Researcher: How does an antibody cover a patch of hydrophobic helical side chains while also satisfying the glutamates around it? That is the problem posed by this DUF6922 domain-containing protein from Candidatus Shapirobacteria.

The target is: MGLPKFFQSCFPSYDLTRLNIKKDKNLIVTQILNFGTEKEIEWLGKNYSQEEIEEVVRFPISGMWMKSVLLYWLNIFGIKISQNNLGKAIINLNSI

The starting Fv is: VH: QVQLQQSGPELEKPGASVKISCKASGYTIFVSIANWVKQSHGKSLEWIGLINLNKGFTSYNQKFRGKATLTVDKSSSTAYMDLLSLTSEDSAVYFCARDQHGSHSFAYWGSGTPVTVSS VL: DIELTQSPAIMSASPGEKVTMTCSASSSVDDIHWYQQKSGTSPKRWIYDTSNLESGVPGRFSGSGSGNSYSLTISSVEAEDDATYYCQQGSNSELTFGSGTKVEIK

Predicted starting complex, target first:
Amino acid sequence: MGLPKFFQSCFPSYDLTRLNIKKDKNLIVTQILNFGTEKEIEWLGKNYSQEEIEEVVRFPISGMWMKSVLLYWLNIFGIKISQNNLGKAIINLNSI
Amino acid sequence: QVQLQQSGPELEKPGASVKISCKASGYTIFVSIANWVKQSHGKSLEWIGLINLNKGFTSYNQKFRGKATLTVDKSSSTAYMDLLSLTSEDSAVYFCARDQHGSHSFAYWGSGTPVTVSS
Amino acid sequence: DIELTQSPAIMSASPGEKVTMTCSASSSVDDIHWYQQKSGTSPKRWIYDTSNLESGVPGRFSGSGSGNSYSLTISSVEAEDDATYYCQQGSNSELTFGSGTKVEIK
């Protein structure tokens, strides 16, 4: 099952036809929470449980998060993570 | 379309409590957040706190702990705020507002609920 | 607690003038948001994430800044810009607003 075409802006380096909703859950949730509009975020809630989405935020993929966005979702879900884990999750501009 | 309908003006005496409401409609996402903002006499805006309408989780500005209590009726998507032990300093307009997802900016605002505490 | 100091508190301008107001944060923040409020109405988001104009906001408005220092500029004011402008930050899960800059158009 592929992602809707309008999601391409959330996945600039990915082929949407190769993403799998179950296998690629952590990537899909991460990218939509970082870059999604209200429409993509609605889709996320229809395709994953709130617990699944919260788990992705609780264990954020290293180097994949905009800092202000991760702090936002942590706050509204009431999730606390260590400063070390927060720092590991943030996109590193030195890799440009 | 997101709409935030707030309850009407309140006139109360010092020492009383008041409960005001904000009914959210047009929310279509798995997380719905209501924020409360106080606008004091003339100009100041202060964030009071937020409530997650789906799970009832709350986060408060420390200044309002003990003054404000946020609750939700999940079946009606209605957020409530109780203001306790009213004083004249609580006279203000109280807004509910919704975050834009991914940031703490308030894209949608209710019309406000005036609360007047008469001496 | 991140305090936001807006300056000036009140300003007057004639139509066509350029105006700039500032929002200074007591600690570094990632972004500042701006709201326009006309008397008797709710605030309206005007500029978000420092420099993005809300839909329907005239192009004469701009926002800029980083770290501790942010500004809102109106390149050529019009009578409809008579309002109070508030800055706001949401860093560190506690949200704070500036005290506002009231712009009066002659």

Modeller: Every structure and binding outcome here is a prediction, with no measured affinity behind it. H: and L: mark the binder's heavy and light chains, each numbered sequentially, and residues without a prefix are the target's. The starting Fv is our first baseline.

Researcher: Would H:T28V + L:D30E count as affinity maturation?

Modeller: No, predicted affinity erodes. H:T28 in CDR-H1 rests against E42, while L:D30 in CDR-L1 only grazes S68. Valine removes a hydroxyl beside an acid, which may be unfavorable, but the variant has no reliable pose to check.

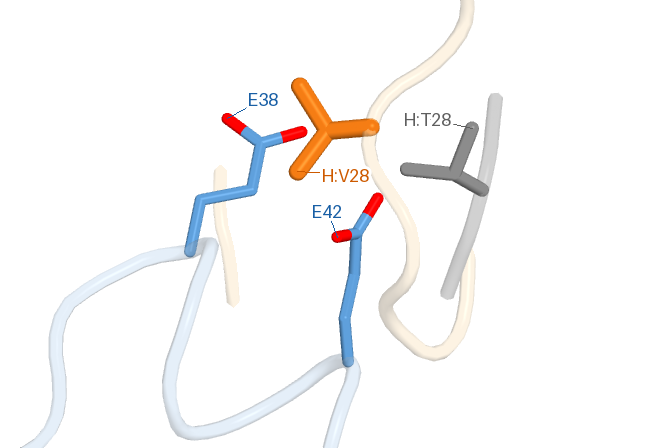
H:T28V laid onto the earlier pose near E38 and E42, with the old side chain gray, the new one orange and target residues blue. These views use one predicted model apiece and draw its polar contacts as dashes; a bond that most other predictions lack is treated as absent in the text.

Researcher: Tell me plainly whether H:I33M + H:F57S helps or harms binding.

Modeller: It harms predicted binding. H:I33 in CDR-H1 packs against I76, and H:F57 in CDR-H2 against G78. A more flexible chain and a small polar one plausibly weaken that packing, though the new contacts are uncertain.

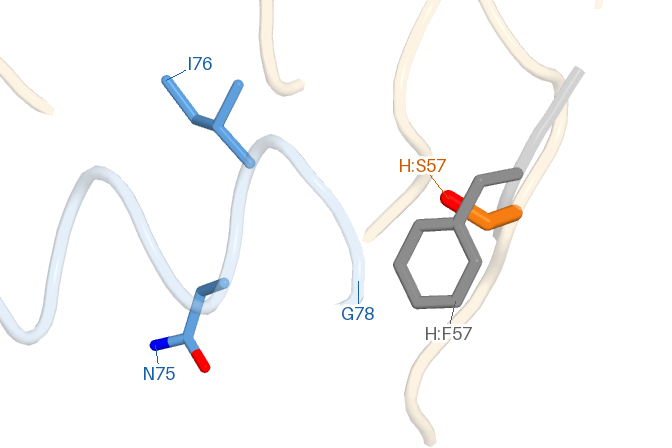
H:F57S near N75, I76 and G78.

Researcher: Can I order H:R98N + L:S93Y without worrying about losing binding?

Modeller: No, binding is expected to drop, and the pose becomes uncertain. H:R98 in CDR-H3 forms a salt bridge with E38 that neutral asparagine cannot reproduce. L:S93 in CDR-L3 only brushes N75, and tyrosine's effect there cannot be separated out.

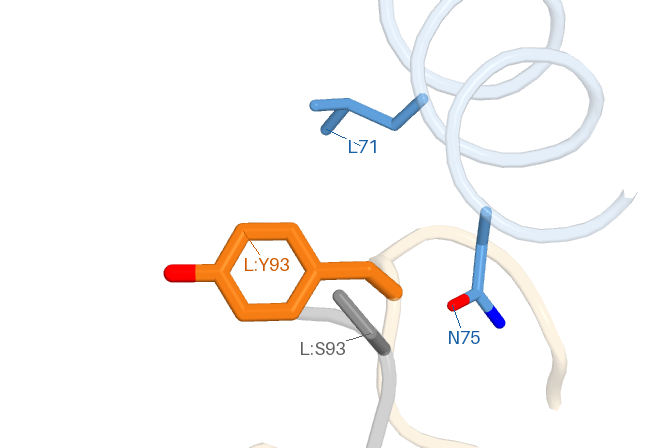
L:S93Y near L71 and N75.

Researcher: Does H:I33L + H:R98K + H:S103N + L:S93D tend to improve or spoil binding?

Modeller: It tends to spoil it in the predictions. Lysine keeps the charge that pairs with E38, and leucine stays hydrophobic where isoleucine meets I76, but both change shape. The serines hardly reach Y72 and N75. Without a dependable pose, the cause stays open.

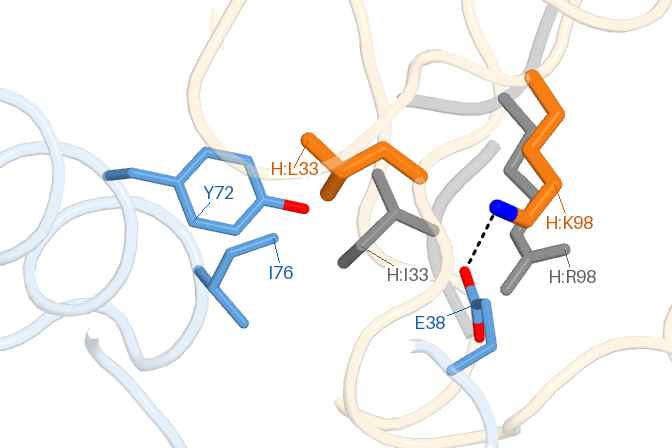
H:I33L and H:R98K with E38, Y72 and I76.

Researcher: Can H:V31F + H:S32Y + H:I33P + H:F57R out-bind the baseline?

Modeller: Yes, by a large predicted margin. In CDR-H1, H:V31 touches W73 and F77, whereas H:F31 spans I41, L44, G45, I53 and W73. H:Y32 adds packing on E38, while H:P33 and H:R57 keep the contacts with I76 and G78. Nearby, H:F30 trades I41 and G45 for Q50 and E54, and H:N54 gains a hydrogen bond to Q50.

Fuller burial of the hydrophobic patch is a plausible reason, though no substitution is isolated. All four enter the baseline.

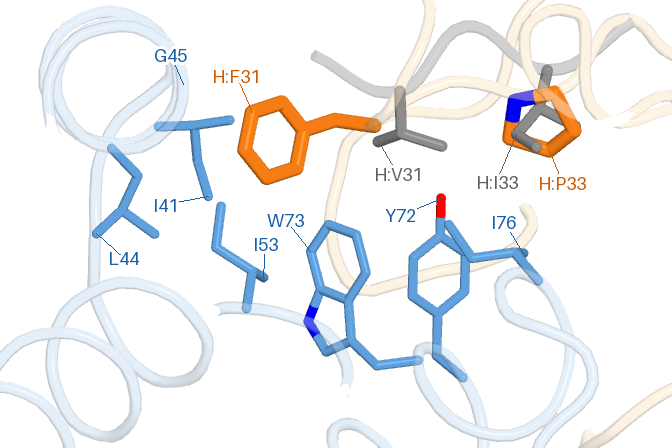
H:V31F and H:I33P among I41, L44, G45, I53, W73 and I76.

Researcher: Say we engineer in H:F31K + H:N52Y + H:R57P + H:S103G. Gain, loss or no real change?

Modeller: A large predicted loss, with no trustworthy pose. Lysine would bring a charge into the hydrophobic patch under H:F31, which is usually costly. The variant also replaces H:N52, the CDR-H2 residue hydrogen-bonded to the I76 backbone, along with the contacts at G78 and, marginally, Y72.

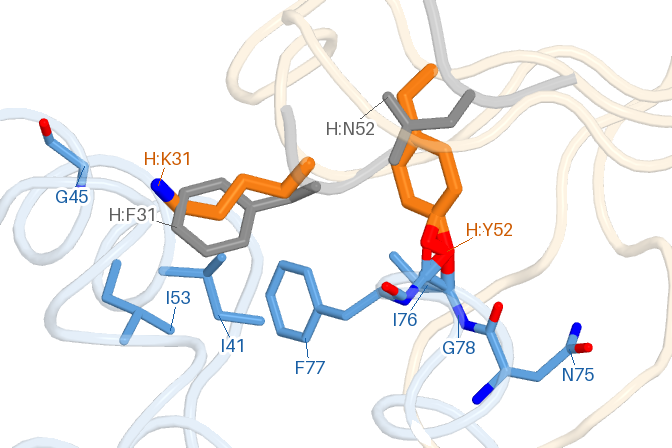
H:F31K and H:N52Y near I41, I53, I76 and F77.

Researcher: Would H:T28P + H:F30W + H:R98F + H:H104K mature affinity?

Modeller: No, computed affinity falls sharply. H:T28 now hydrogen-bonds to E42 through backbone and side chain, and proline has neither an amide hydrogen nor a hydroxyl. Phenylalanine cannot form the E38 salt bridge. The packing of H:F30 around I53 and the contacts of H:H104 with Y72 and N75 are also at stake, but no clear pose emerges to apportion blame.

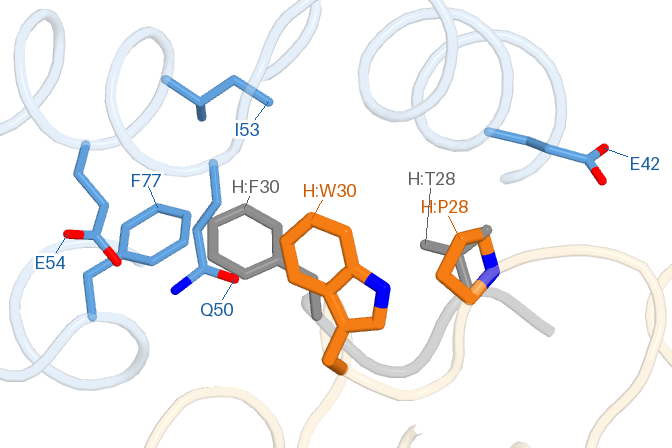
H:F30W and H:T28P near E42, Q50, I53, E54 and F77.

Researcher: Plainly, does H:K55S + H:H101N help or harm?

Modeller: It harms modelled binding. In CDR-H2, serine gives up the salt bridge from H:K55 to E54. In CDR-H3, H:N101 keeps the hydrogen bond to the G36 backbone and the packing on I41 and W73, but loses T37 and E38. H:Q100 also loses its backbone hydrogen bond to Y72. Any of these could contribute.

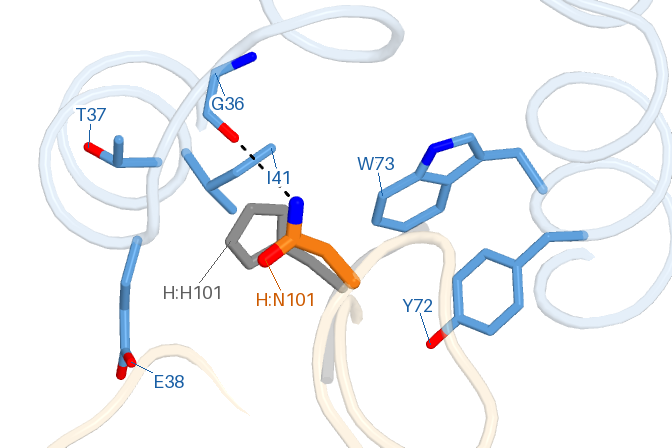
H:H101N with G36, T37, E38, I41 and W73.

Researcher: Is H:T28R + L:N92I safe to order?

Modeller: Yes, predicted binding holds about steady, and the baseline stays. Arginine replaces threonine's hydrogen bonds to E42 with a salt bridge and also packs against G45 and K46, apparently an even trade. CDR-L3 position L:92 only skims L71 either way.

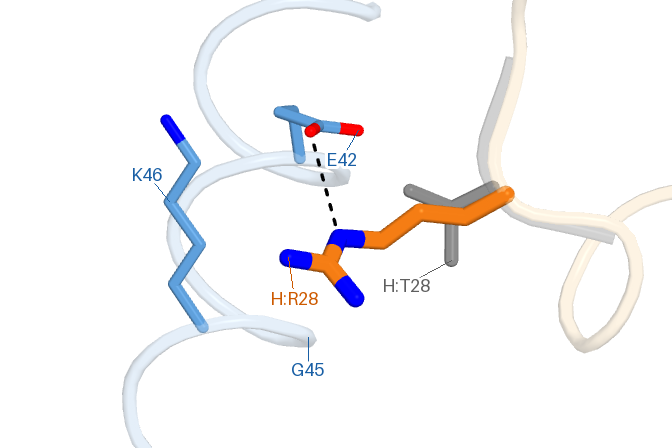
H:T28R beside E42, G45 and K46.

Researcher: Does H:Y32R + H:G102L improve or spoil binding?

Modeller: It is predicted to spoil it. H:R32 turns packing on E38 into a salt bridge, and in CDR-H3, H:L102 packs on V69 and Y72, which glycine scarcely reaches. However, H:D99 and H:Q100 lose their contacts with Y72, and H:F30 loses E54. Since H:R98 already pairs with E38, another arginine may add little.

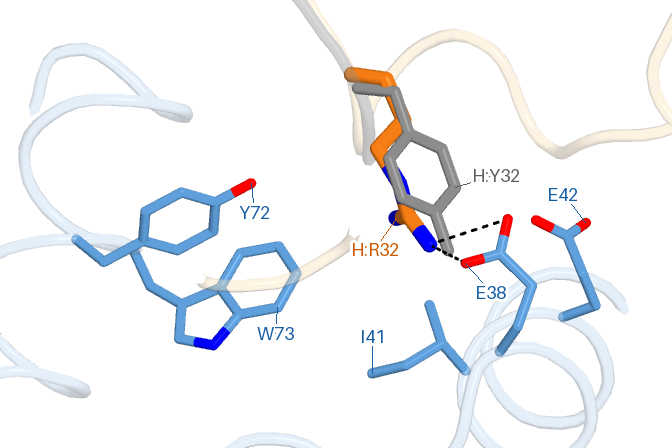
H:Y32R near E38, I41 and E42.

Researcher: Can H:N54S + H:G102L beat the baseline?

Modeller: Yes, the predictions say it can, and both are carried forward. In CDR-H2, H:S54 preserves the hydrogen bond to Q50. H:L102 again covers V69 and Y72, now with a backbone hydrogen bond to Y72. H:F31 reaches F77 and H:Y108 hydrogen-bonds to E38, though H:Y32 loses E38 and H:D99 stops packing on Y72.

Leucine suits that nonpolar surface, but it appears in both this variant and the previous one, so its partner substitution evidently matters.

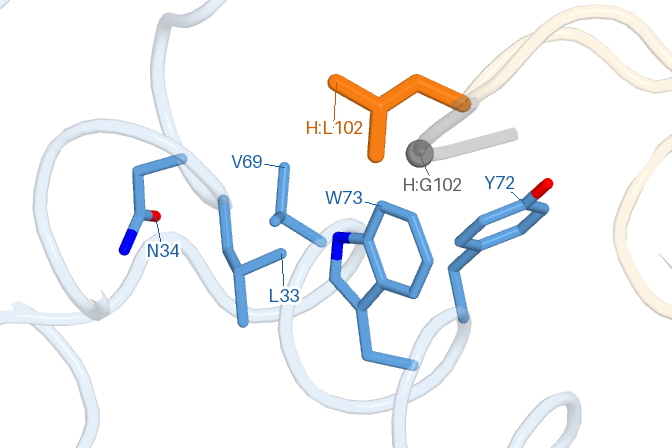
H:G102L with V69, Y72 and W73.

Researcher: Say we add H:N52F + H:H101P. Gain, loss or no change?

Modeller: A predicted gain, and both join the baseline. H:F52 packs on I76 in place of asparagine's hydrogen bond, and H:R57 leaves G78 to bond with the I76 backbone instead. H:P101 gives up G36 and T37 but packs on I41, Y72 and W73. Its nonpolar ring suits those neighbors and may also stiffen the loop.

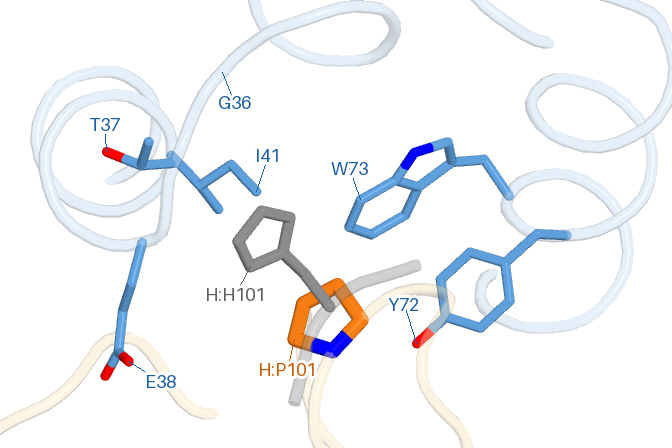
H:H101P with G36, T37, I41, Y72 and W73.

Researcher: Is H:F31Y + H:R98Y + H:L102T + L:N92L an affinity-maturing change?

Modeller: No, predicted affinity erodes badly, and the pose is unresolved. The variant would put hydroxyls into the hydrophobic contacts of H:F31 and H:L102, and it removes the charge facing E38. Each is a plausible cost. L:N92 has no stable contact to lose.

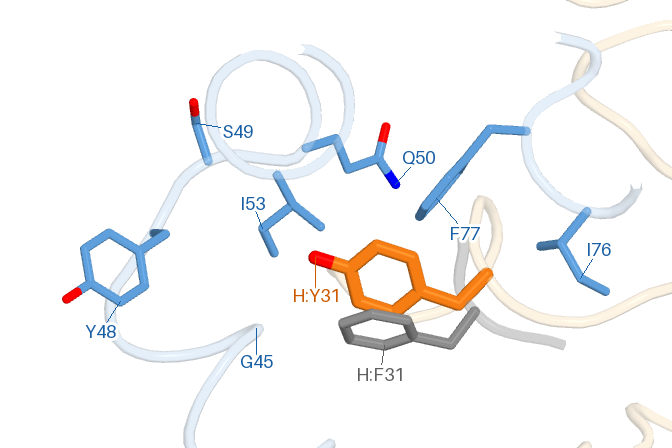
H:F31Y near G45, I53, I76 and F77.

Researcher: Does H:F52V + H:S54A help or harm?

Modeller: It harms predicted binding. Valine hardly reaches I76, and alanine lacks the hydroxyl that bonds to Q50. The hydrogen bonds from H:R57 to I76 and H:Y108 to E38 also go, as does H:P101's packing on I41. Trimming CDR-H2 seems to loosen the wider interface.

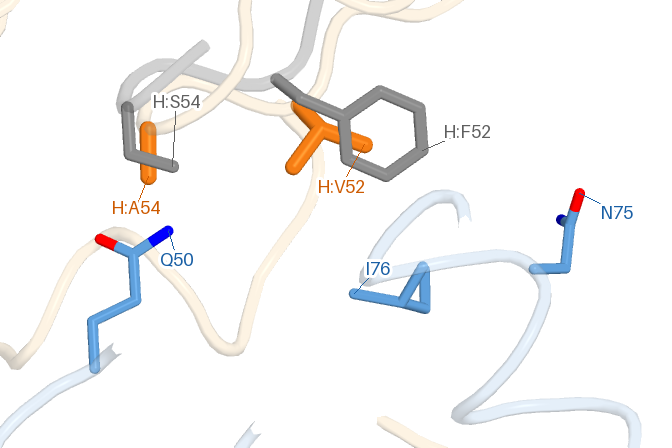
H:F52V and H:S54A with Q50, N75 and I76.

Researcher: Can I order H:H104L + L:S93F without losing binding?

Modeller: Yes, binding is expected to stay about level, so the baseline is unchanged. In CDR-H3, leucine packs on Y72 as histidine does. L:F93 reaches Y72, N75 and I76, where serine has no lasting contact. That gain may be offset as H:Y108 loses E38 and H:K55 comes near the like-charged R58.

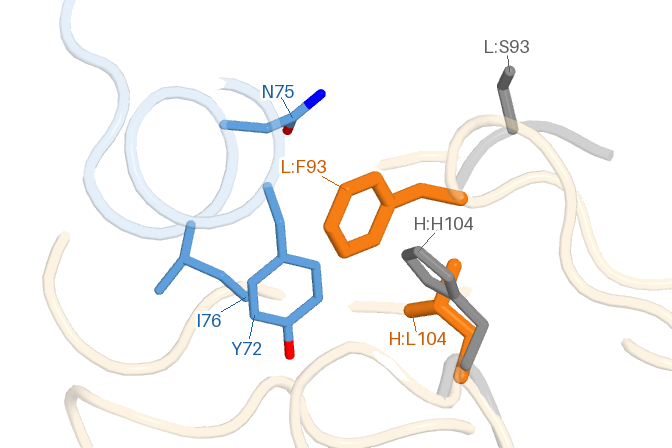
L:S93F and H:H104L near Y72, N75 and I76, with the old binder laid onto the new pose.

Researcher: Does H:F30L + H:Y108N tend to improve or spoil binding?

Modeller: It spoils predicted binding severely. H:L30 keeps Q50 but exchanges I53 for F77, and the shorter H:N108 no longer reaches E38 from CDR-H3. The hydrogen bonds from H:S54 to Q50 and H:R57 to I76 disappear too. The two aromatic residues may help seat the loops, though their effects are not separated.

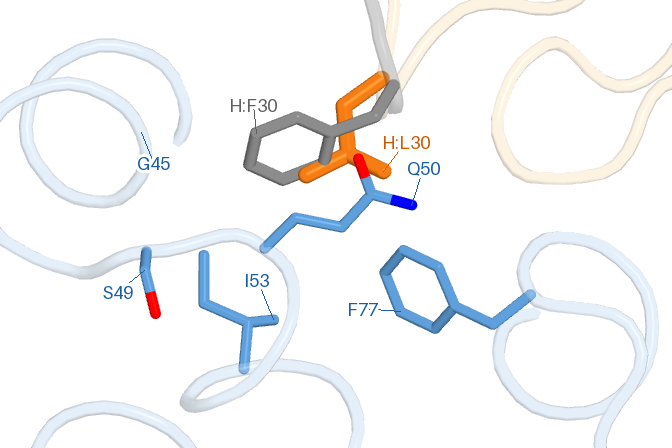
H:F30L near Q50, I53 and F77.

Researcher: Can H:F30T + H:F52M + H:L102F + H:Y108L out-bind the baseline?

Modeller: No, it falls far short in the predictions. H:M52 still packs on I76, and H:F102 adds W73 to V69 and Y72. But H:T30 loses I53, H:L108 cannot hydrogen-bond to E38, and H:F31 loses L44. The recurring losses at I53 and E38 suggest that those contacts matter.

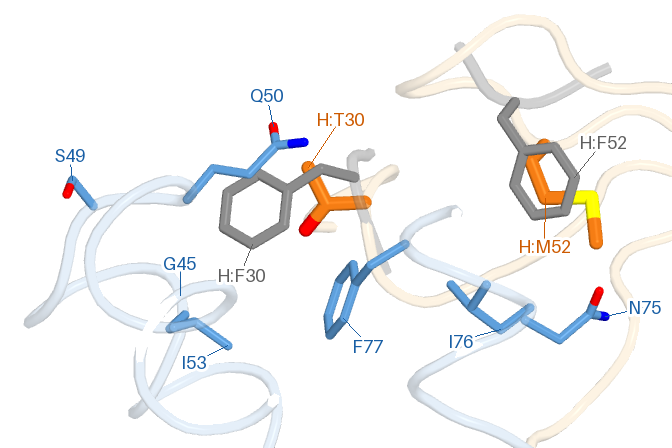
H:F30T and H:F52M near Q50, I53 and I76.

Researcher: Which design comes out best overall?

Modeller: The one carrying H:V31F + H:S32Y + H:I33P + H:N52F + H:N54S + H:F57R + H:H101P + H:G102L. It is predicted to bind far better than the start, with a confidently modelled interface.

Its sequence is: VH: QVQLQQSGPELEKPGASVKISCKASGYTIFFYPANWVKQSHGKSLEWIGLIFLSKGRTSYNQKFRGKATLTVDKSSSTAYMDLLSLTSEDSAVYFCARDQPLSHSFAYWGSGTPVTVSS VL: DIELTQSPAIMSASPGEKVTMTCSASSSVDDIHWYQQKSGTSPKRWIYDTSNLESGVPGRFSGSGSGNSYSLTISSVEAEDDATYYCQQGSNSELTFGSGTKVEIK

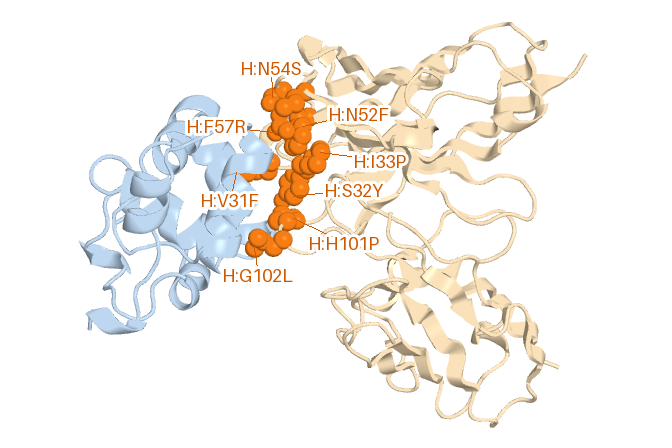
The final complex, with the target pale blue, the binder pale orange and the side chains that differ from the start as orange spheres.

Researcher: So what does this target want from a binder?

Modeller: The predictions favor a hydrophobic center supplied by the heavy chain. H:F31 covers I41, L44, G45, I53, W73 and F77, with H:F30 alongside on Q50 and I53. H:P33 and H:F52 pack on I76, while H:P101 and H:L102 cover the surface around Y72.

Around that center, they favor positive charges and hydrogen-bond donors: H:R98 and H:Y108 for E38, H:K55 for E54, threonine or arginine at H:28 for E42, H:S54 for Q50, and H:R57 for the backbone of N75 and I76.

They disfavor charge or added polarity at H:31, smaller side chains at H:30 and H:108, trimming H:52 and H:54 together, and replacing H:R98. Because substitutions always come in groups, these preferences remain inferences.